Reading a nanobody interface on a DUF2147 domain-containing protein

The nanobody covers a surface of its target, a DUF2147 domain-containing protein from Hyphomicrobiales, that is built mostly from strands. Leucines and isoleucines form a nonpolar patch there, accompanied by several positively charged arginines.

Target sequence: MNRRTSFLLAFPLAAAPGLAEASELAGVWARGDGKARVLVEQCGDDLCATNVWVRPGTRNERVGDTLVMDVDPVGPSRYEGRARDVRRGLTYSMEISLDGAAMETRGCILGKLICRSANWTSLN

Starting nanobody (VHH) sequence: QVQLQESGGGLVQPGGSLRLSCAASGFTISNYIVSWVRQAPGEGREWVSVIIPALDFIYYVDSVKGRFTIARDNVKNTLYLLMDSLKSDDTAVYYCAKATITPDWKTRTYWGQGTQVTVSS

Predicted complex (target, then binder):
Amino acid sequence: MNRRTSFLLAFPLAAAPGLAEASELAGVWARGDGKARVLVEQCGDDLCATNVWVRPGTRNERVGDTLVMDVDPVGPSRYEGRARDVRRGLTYSMEISLDGAAMETRGCILGKLICRSANWTSLN
Amino acid sequence: QVQLQESGGGLVQPGGSLRLSCAASGFTISNYIVSWVRQAPGEGREWVSVIIPALDFIYYVDSVKGRFTIARDNVKNTLYLLMDSLKSDDTAVYYCAKATITPDWKTRTYWGQGTQVTVSS
């Protein structure tokens, strides 16, 4: 162990790009429109946002709907990448910002032709 | 295999109307992002209108709002663009398009052959 300690310390953090280590996105989040709550957790090399509750009467969403996110940090508490809506076959560009217990997400399709933003509050 | 065939283009005077049709095969039109895209001579492609069924949402580019209507006939598996109050600036080849996800997480767009719309006096 002593023979390699300085070698390993030089590289480990430089190679730690994944959201799995940065886990500030993980947990249960309530969407600001009151219509959904999602669990964000690691799934393979990605993050999955899964609807764990949907307000009764909400159209076009179901419990179990999953968004598979491949996002990277691009600054302090800021993430960018892609997300895939498994059931609907949609792919989004994704931007995520955190400020304490608040999260803002912006998803776009067809490049940035059509964009939607949402605000979220942590329930942890 | 995905196929899209446009029809209904033609020559029309300013202020006139046209209905474009896009017959789809190889997929169920109600389940996917479908759109009309136009390309004028010497210009890039412009998304005119898009249906996103999963979001219950319809997009129109600002220049056609209030004049164009996108619609589907799910029984005939056909997409329509109803164009009213046509202007010379609407002259273009109009394409029907379908978007899907590839295994590498990218969106792939399938295109028809296009139908020419010409608006001139």

Every structure and outcome here reflects how a prediction model sees the interface, and none is a laboratory measurement. Each candidate is made from the reference, the best design so far, and compared with it. All edits are in the binder, whose binding loops are CDR1, CDR2 and CDR3. Numbering runs sequentially along each chain and follows no antibody scheme.

Problem: What does Y59V, in CDR2, do to the starting design?

Solution: It gives a poorer predicted binder. The binder's Tyr59 rests against target Leu113 and Ile114, whereas with valine the model cannot place the binder reliably. The shorter side chain probably fails to span these nonpolar residues.

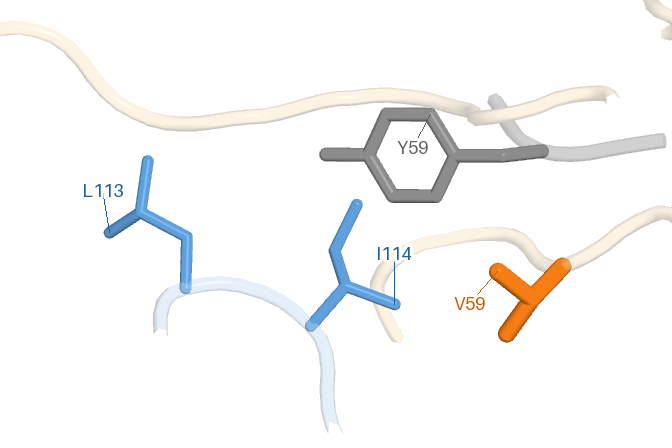
Y59V beside target Leu113 and Ile114, with the old side chain gray, the new one orange and target residues blue. Throughout, dashed lines are the polar contacts of just the one model drawn; the text counts only contacts that most of the models share.

Problem: How does W105K, in CDR3, fare?

Solution: By the model, this candidate is less likely to bind. The binder's Trp105 lies against target Val68, Arg82, Ala83 and Arg84 and makes a backbone hydrogen bond to Arg82. With lysine, no dependable pose emerges, perhaps because the arginines repel its positive charge.

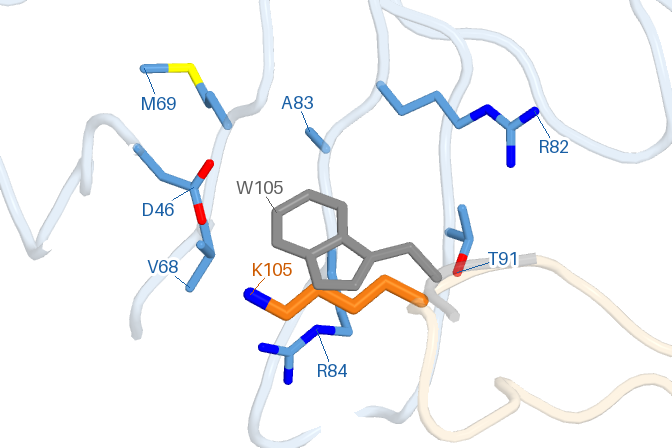
W105K laid onto the reference pose, with target residues including Val68, Arg82, Ala83 and Arg84.

Problem: What happens when Y59I in CDR2 joins I101S in CDR3?

Solution: The pair is predicted to bind worse. It removes the ring that meets target Leu113 and Ile114, and puts a small polar serine where the binder's Ile101 touches target Arg84, Gly89 and Leu90. The pose becomes uncertain, and either loss of nonpolar surface could be responsible.

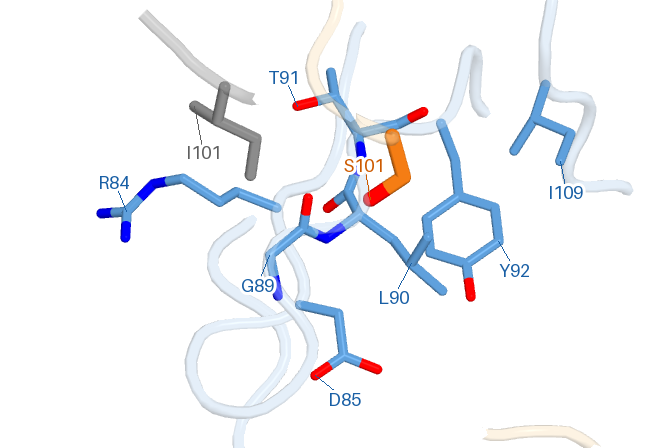
I101S laid onto the reference pose, near target residues including Arg84, Gly89 and Leu90.

Problem: What follows from N31D in CDR1 together with W105D in CDR3?

Solution: Predicted binding is about the same, and neither edit is kept. The binder's Asn31 only grazes target Arg88, and Asp31 has no lasting contact. Asp105 gives up the tryptophan's packing but retains the backbone hydrogen bond to target Arg82. Attraction to the arginines may offset the lost ring, which would fit the lysine result, although the two edits are not tested separately.

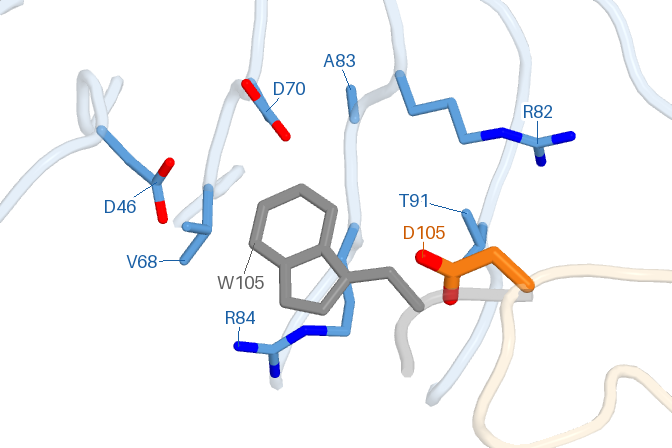
W105D among target residues including Val68, Arg82, Ala83 and Arg84.

Problem: How does a polar amide, introduced by Y59N, compare with the CDR2 tyrosine?

Solution: The candidate is a poorer predicted binder. Tyrosine's contacts with target Leu113 and Ile114 give way to an unsettled pose. Asparagine is short and polar, so it plausibly offers these hydrocarbon side chains too little to lean on.

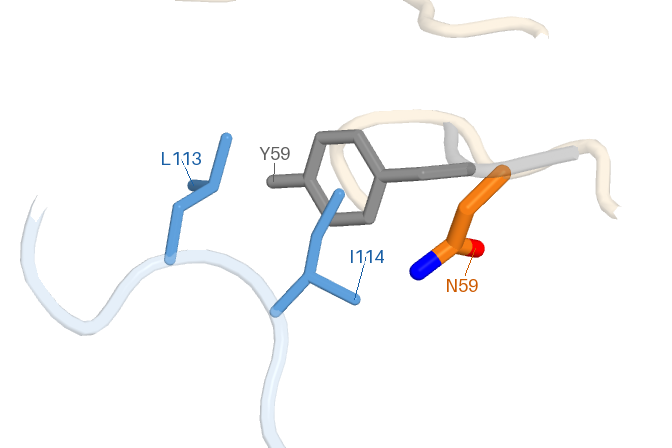
Y59N laid onto the reference pose beside target Leu113 and Ile114.

Problem: What about Y59T, which has a hydroxyl on a smaller side chain?

Solution: It is predicted to bind worse, so the starting design remains the reference. The ring against target Leu113 and Ile114 is gone, and the binder's placement is unclear. Valine, asparagine and threonine all fall short here, suggesting that tyrosine's reach and broad face matter more than polarity alone.

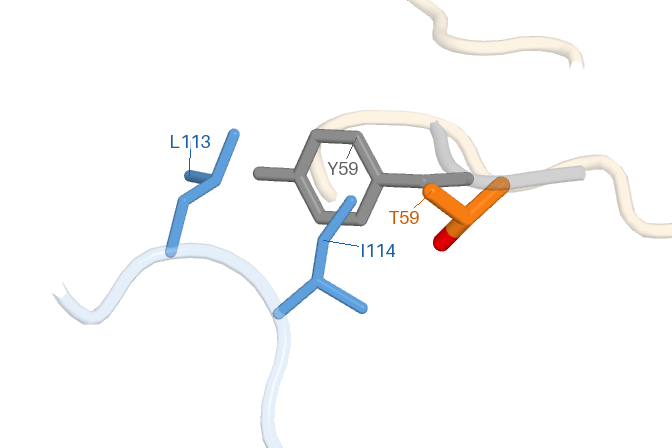
Y59T laid onto the reference pose next to target Leu113 and Ile114.

Problem: What is the effect of A99V, in CDR3?

Solution: This is a better predicted binder, and it becomes the reference. The binder's Ala99 makes no consistent contact, while Val99 reaches Leu110 in a target loop. The added methyl groups probably fill a nonpolar gap. The gain comes even though binder Ile33 loses touch with target Leu90, and binder Ile101 with target Gly89.

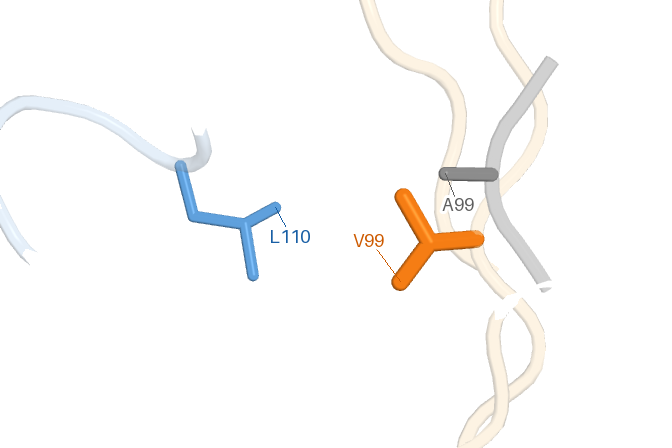
A99V beside target Leu110.

Problem: With Val99 in place, how do V50E in CDR2 and I101T in CDR3 fare?

Solution: The model makes this candidate far less likely to bind. In the reference, binder Val50 meets target Leu110, and binder Ile101 meets target Leu90 and Thr91. The edited binder finds no clear position. Burying glutamate's charge against leucine is probably costly, but the smaller, more polar threonine may also contribute.

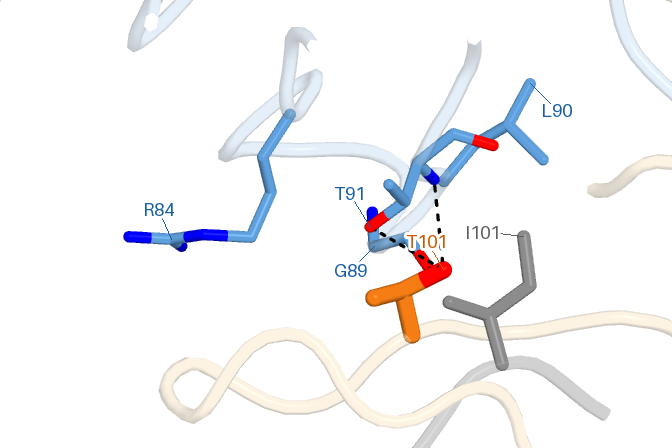
I101T with target Arg84, Gly89, Leu90 and Thr91.

Problem: What does L55K, in CDR2, change?

Solution: It yields a much poorer predicted binder. The binder's Leu55 sits against target Leu90, and with lysine the model cannot settle on an arrangement. A likely reason is that a charge replaces a nonpolar partner, in a region that already holds target Arg88 and Arg116.

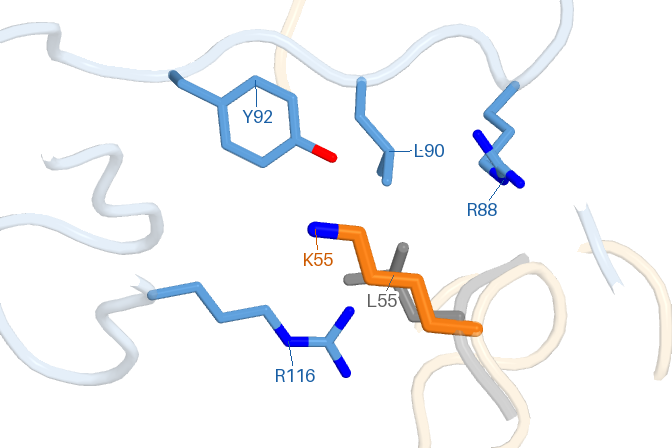
L55K laid onto the reference pose, with target Arg88, Leu90, Tyr92 and Arg116.

Problem: What comes of lengthening a CDR2 side chain with A54Q?

Solution: The candidate is predicted to bind better, and the reference now carries Gln54 and Val99. Like alanine, glutamine touches target Arg88 and makes a backbone hydrogen bond to it, but it also reaches target Leu90. Elsewhere, binder Trp105 gains target Asp85 and Leu90 while losing its hydrogen bond to Arg82, and binder Ile52 leaves Leu90. The longer reach may help, though these shifts could matter too.

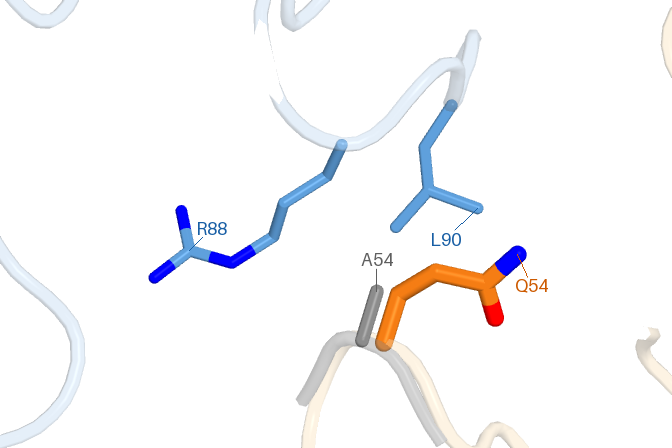
A54Q beside target Arg88 and Leu90.

Problem: How does the reference respond to Q54D in CDR2 plus W105Y in CDR3?

Solution: It becomes far less likely to bind, by the model, and the edits are dropped. Beforehand, binder Gln54 contacts target Arg88 and Leu90, while binder Trp105 covers target Arg84, Asp85, Val86, Gly89 and Leu90. Afterward there is no trustworthy pose. Aspartate may suit Leu90 poorly, or the smaller ring may fit this surface badly, and the pair cannot tell us which.

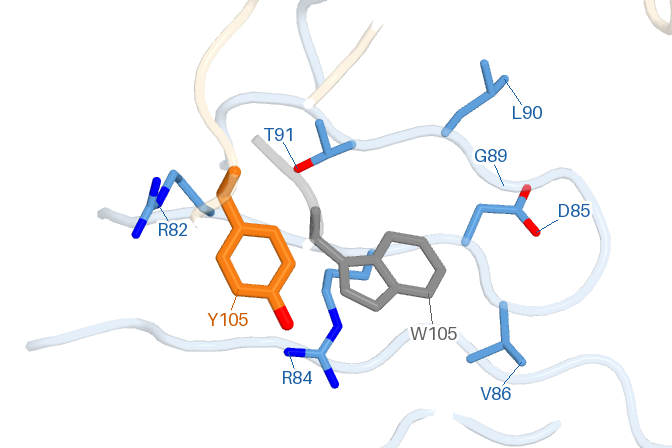
W105Y laid onto the reference pose, with target residues including Arg84, Asp85, Val86 and Leu90.

Problem: What do I52L and F57Y, both in CDR2, do together?

Solution: They make a far poorer predicted binder. Leu52 keeps isoleucine's contacts with target Ile109 and Ile114, and Tyr57 keeps phenylalanine's contact with Ile114 while adding target Arg116. Binder Ile101 gains target Ile109, and binder Trp105 trades target Asp85, Gly89 and Leu90 for Arg82. These contacts do not explain so large a drop.

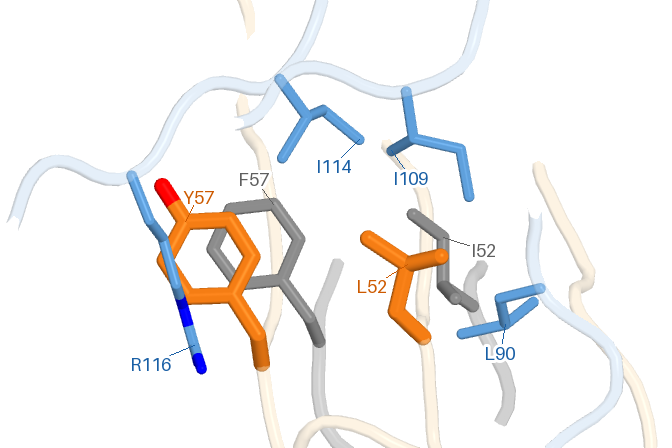
I52L and F57Y with target Leu90, Ile109, Ile114 and Arg116.

Problem: And if I52L is paired with F57L?

Solution: This candidate is predicted to bind much worse. In the reference, binder Ile52 touches target Ile109 and Ile114, and binder Phe57 touches Ile114, but with the leucines the pose is unresolved. Both pairs share I52L, so side-chain branching at position 52 may matter, although no candidate isolates it.

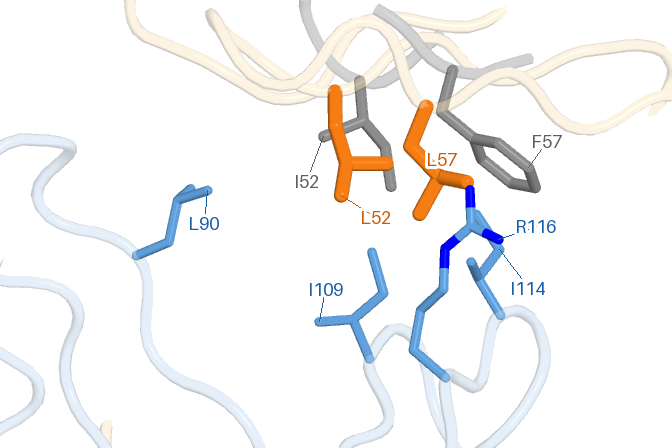
I52L and F57L with target Leu90, Ile109, Ile114 and Arg116.

Problem: What does a large ring in CDR3, from V99W, bring?

Solution: The result is less likely to bind, according to the model, so Val99 stays. Valine touches target Leu110, and tryptophan touches both Leu110 and Ile109. The added contact does not account for the outcome. Since valine outranks both alanine and tryptophan, the space may suit a medium-sized side chain.

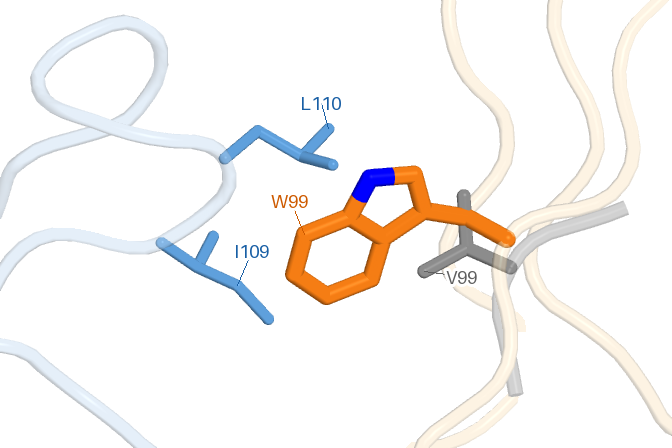
V99W beside target Ile109 and Leu110.

Problem: How does Q54A in CDR2 fare alongside I101M in CDR3?

Solution: The model finds this candidate more likely to bind, and it becomes the reference. Ala54 loses target Leu90 but keeps its packing and backbone hydrogen bond with Arg88. Where binder Ile101 touches only target Thr91, Met101 also reaches Leu90 and Ile109. Binder Ile52 regains Leu90, and binder Trp105 moves from target Asp85, Gly89 and Leu90 to Val68 and Arg82.

Only I101M separates this candidate from the earlier, lower-ranked A99V reference, which points to methionine as the useful edit. Its flexible chain may follow the nonpolar patch more closely.

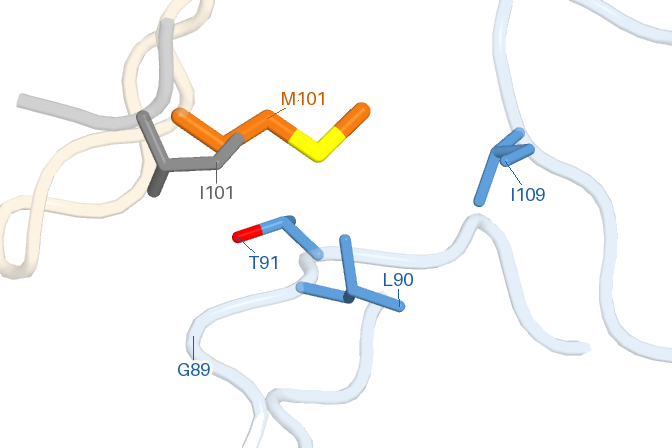
I101M with target Gly89, Leu90, Thr91 and Ile109.

Problem: What results from L55I in CDR2 combined with V99A in CDR3?

Solution: The candidate is predicted to bind far worse, and the reference stands. Binder Leu55 and Val99 meet target Leu90 and Leu110 respectively, and with the replacements no reliable complex is predicted. Undoing the earlier gain at position 99 probably hurts, while the share due to altered branching at position 55 is unknown.

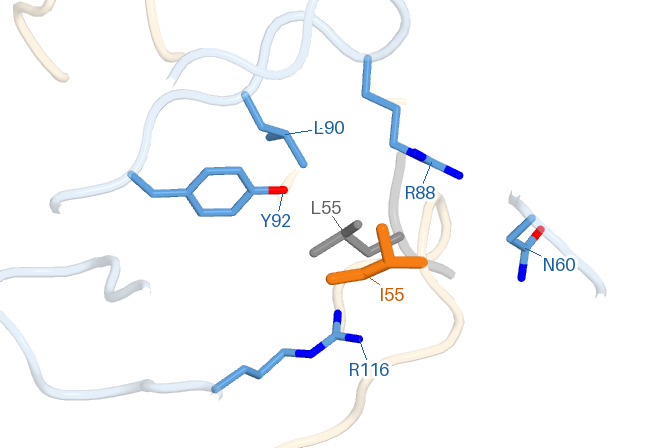
L55I with target residues including Arg88, Leu90, Tyr92 and Arg116.

The best design overall differs from the start by A99V and I101M. It is a far better predicted binder than the start, and its interface is modelled with confidence.

Final sequence: QVQLQESGGGLVQPGGSLRLSCAASGFTISNYIVSWVRQAPGEGREWVSVIIPALDFIYYVDSVKGRFTIARDNVKNTLYLLMDSLKSDDTAVYYCAKVTMTPDWKTRTYWGQGTQVTVSS

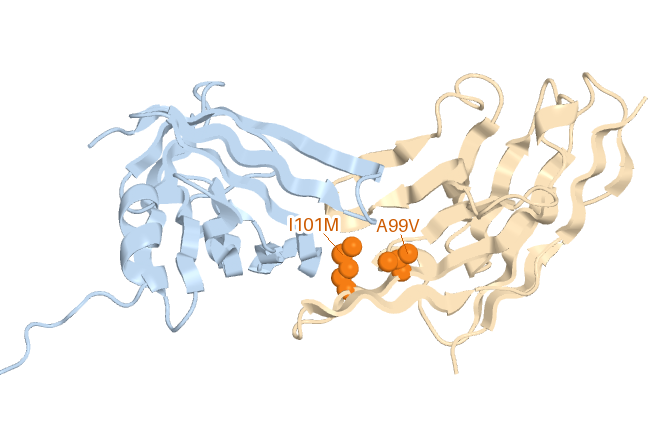
The whole final complex, with the target pale blue, the binder pale orange and the side chains changed by A99V and I101M as orange spheres.

The predictions favor a binder that covers the target's Leu90, Ile109, Leu110, Leu113 and Ile114 with well-fitted nonpolar side chains. On the binder, framework Trp47, Val50 and a medium-sized Val99 gather at target Leu110, while Ile52, Leu55 and a flexible Met101 meet target Leu90. The aromatic Phe57 and Tyr59 cover target Ile114, with Tyr59 also reaching Leu113.

Along the target's arginines, binder position 54 accepts alanine or glutamine and makes a backbone hydrogen bond to Arg88, and binder Thr102 makes another to Arg84. The binder's Trp105 spreads across target Val68, Asp70, Arg82, Ala83 and Arg84, although aspartate is tolerated there in the starting design when paired with N31D.

The predictions disfavor lysine at binder positions 55 and 105, small replacements for Tyr59, and either alanine or tryptophan in place of Val99. On the less certain evidence of paired edits, they also favor keeping acidic side chains away from positions 50 and 54, avoiding small polar ones at 101, and leaving Ile52, Leu55 and Phe57 as they are.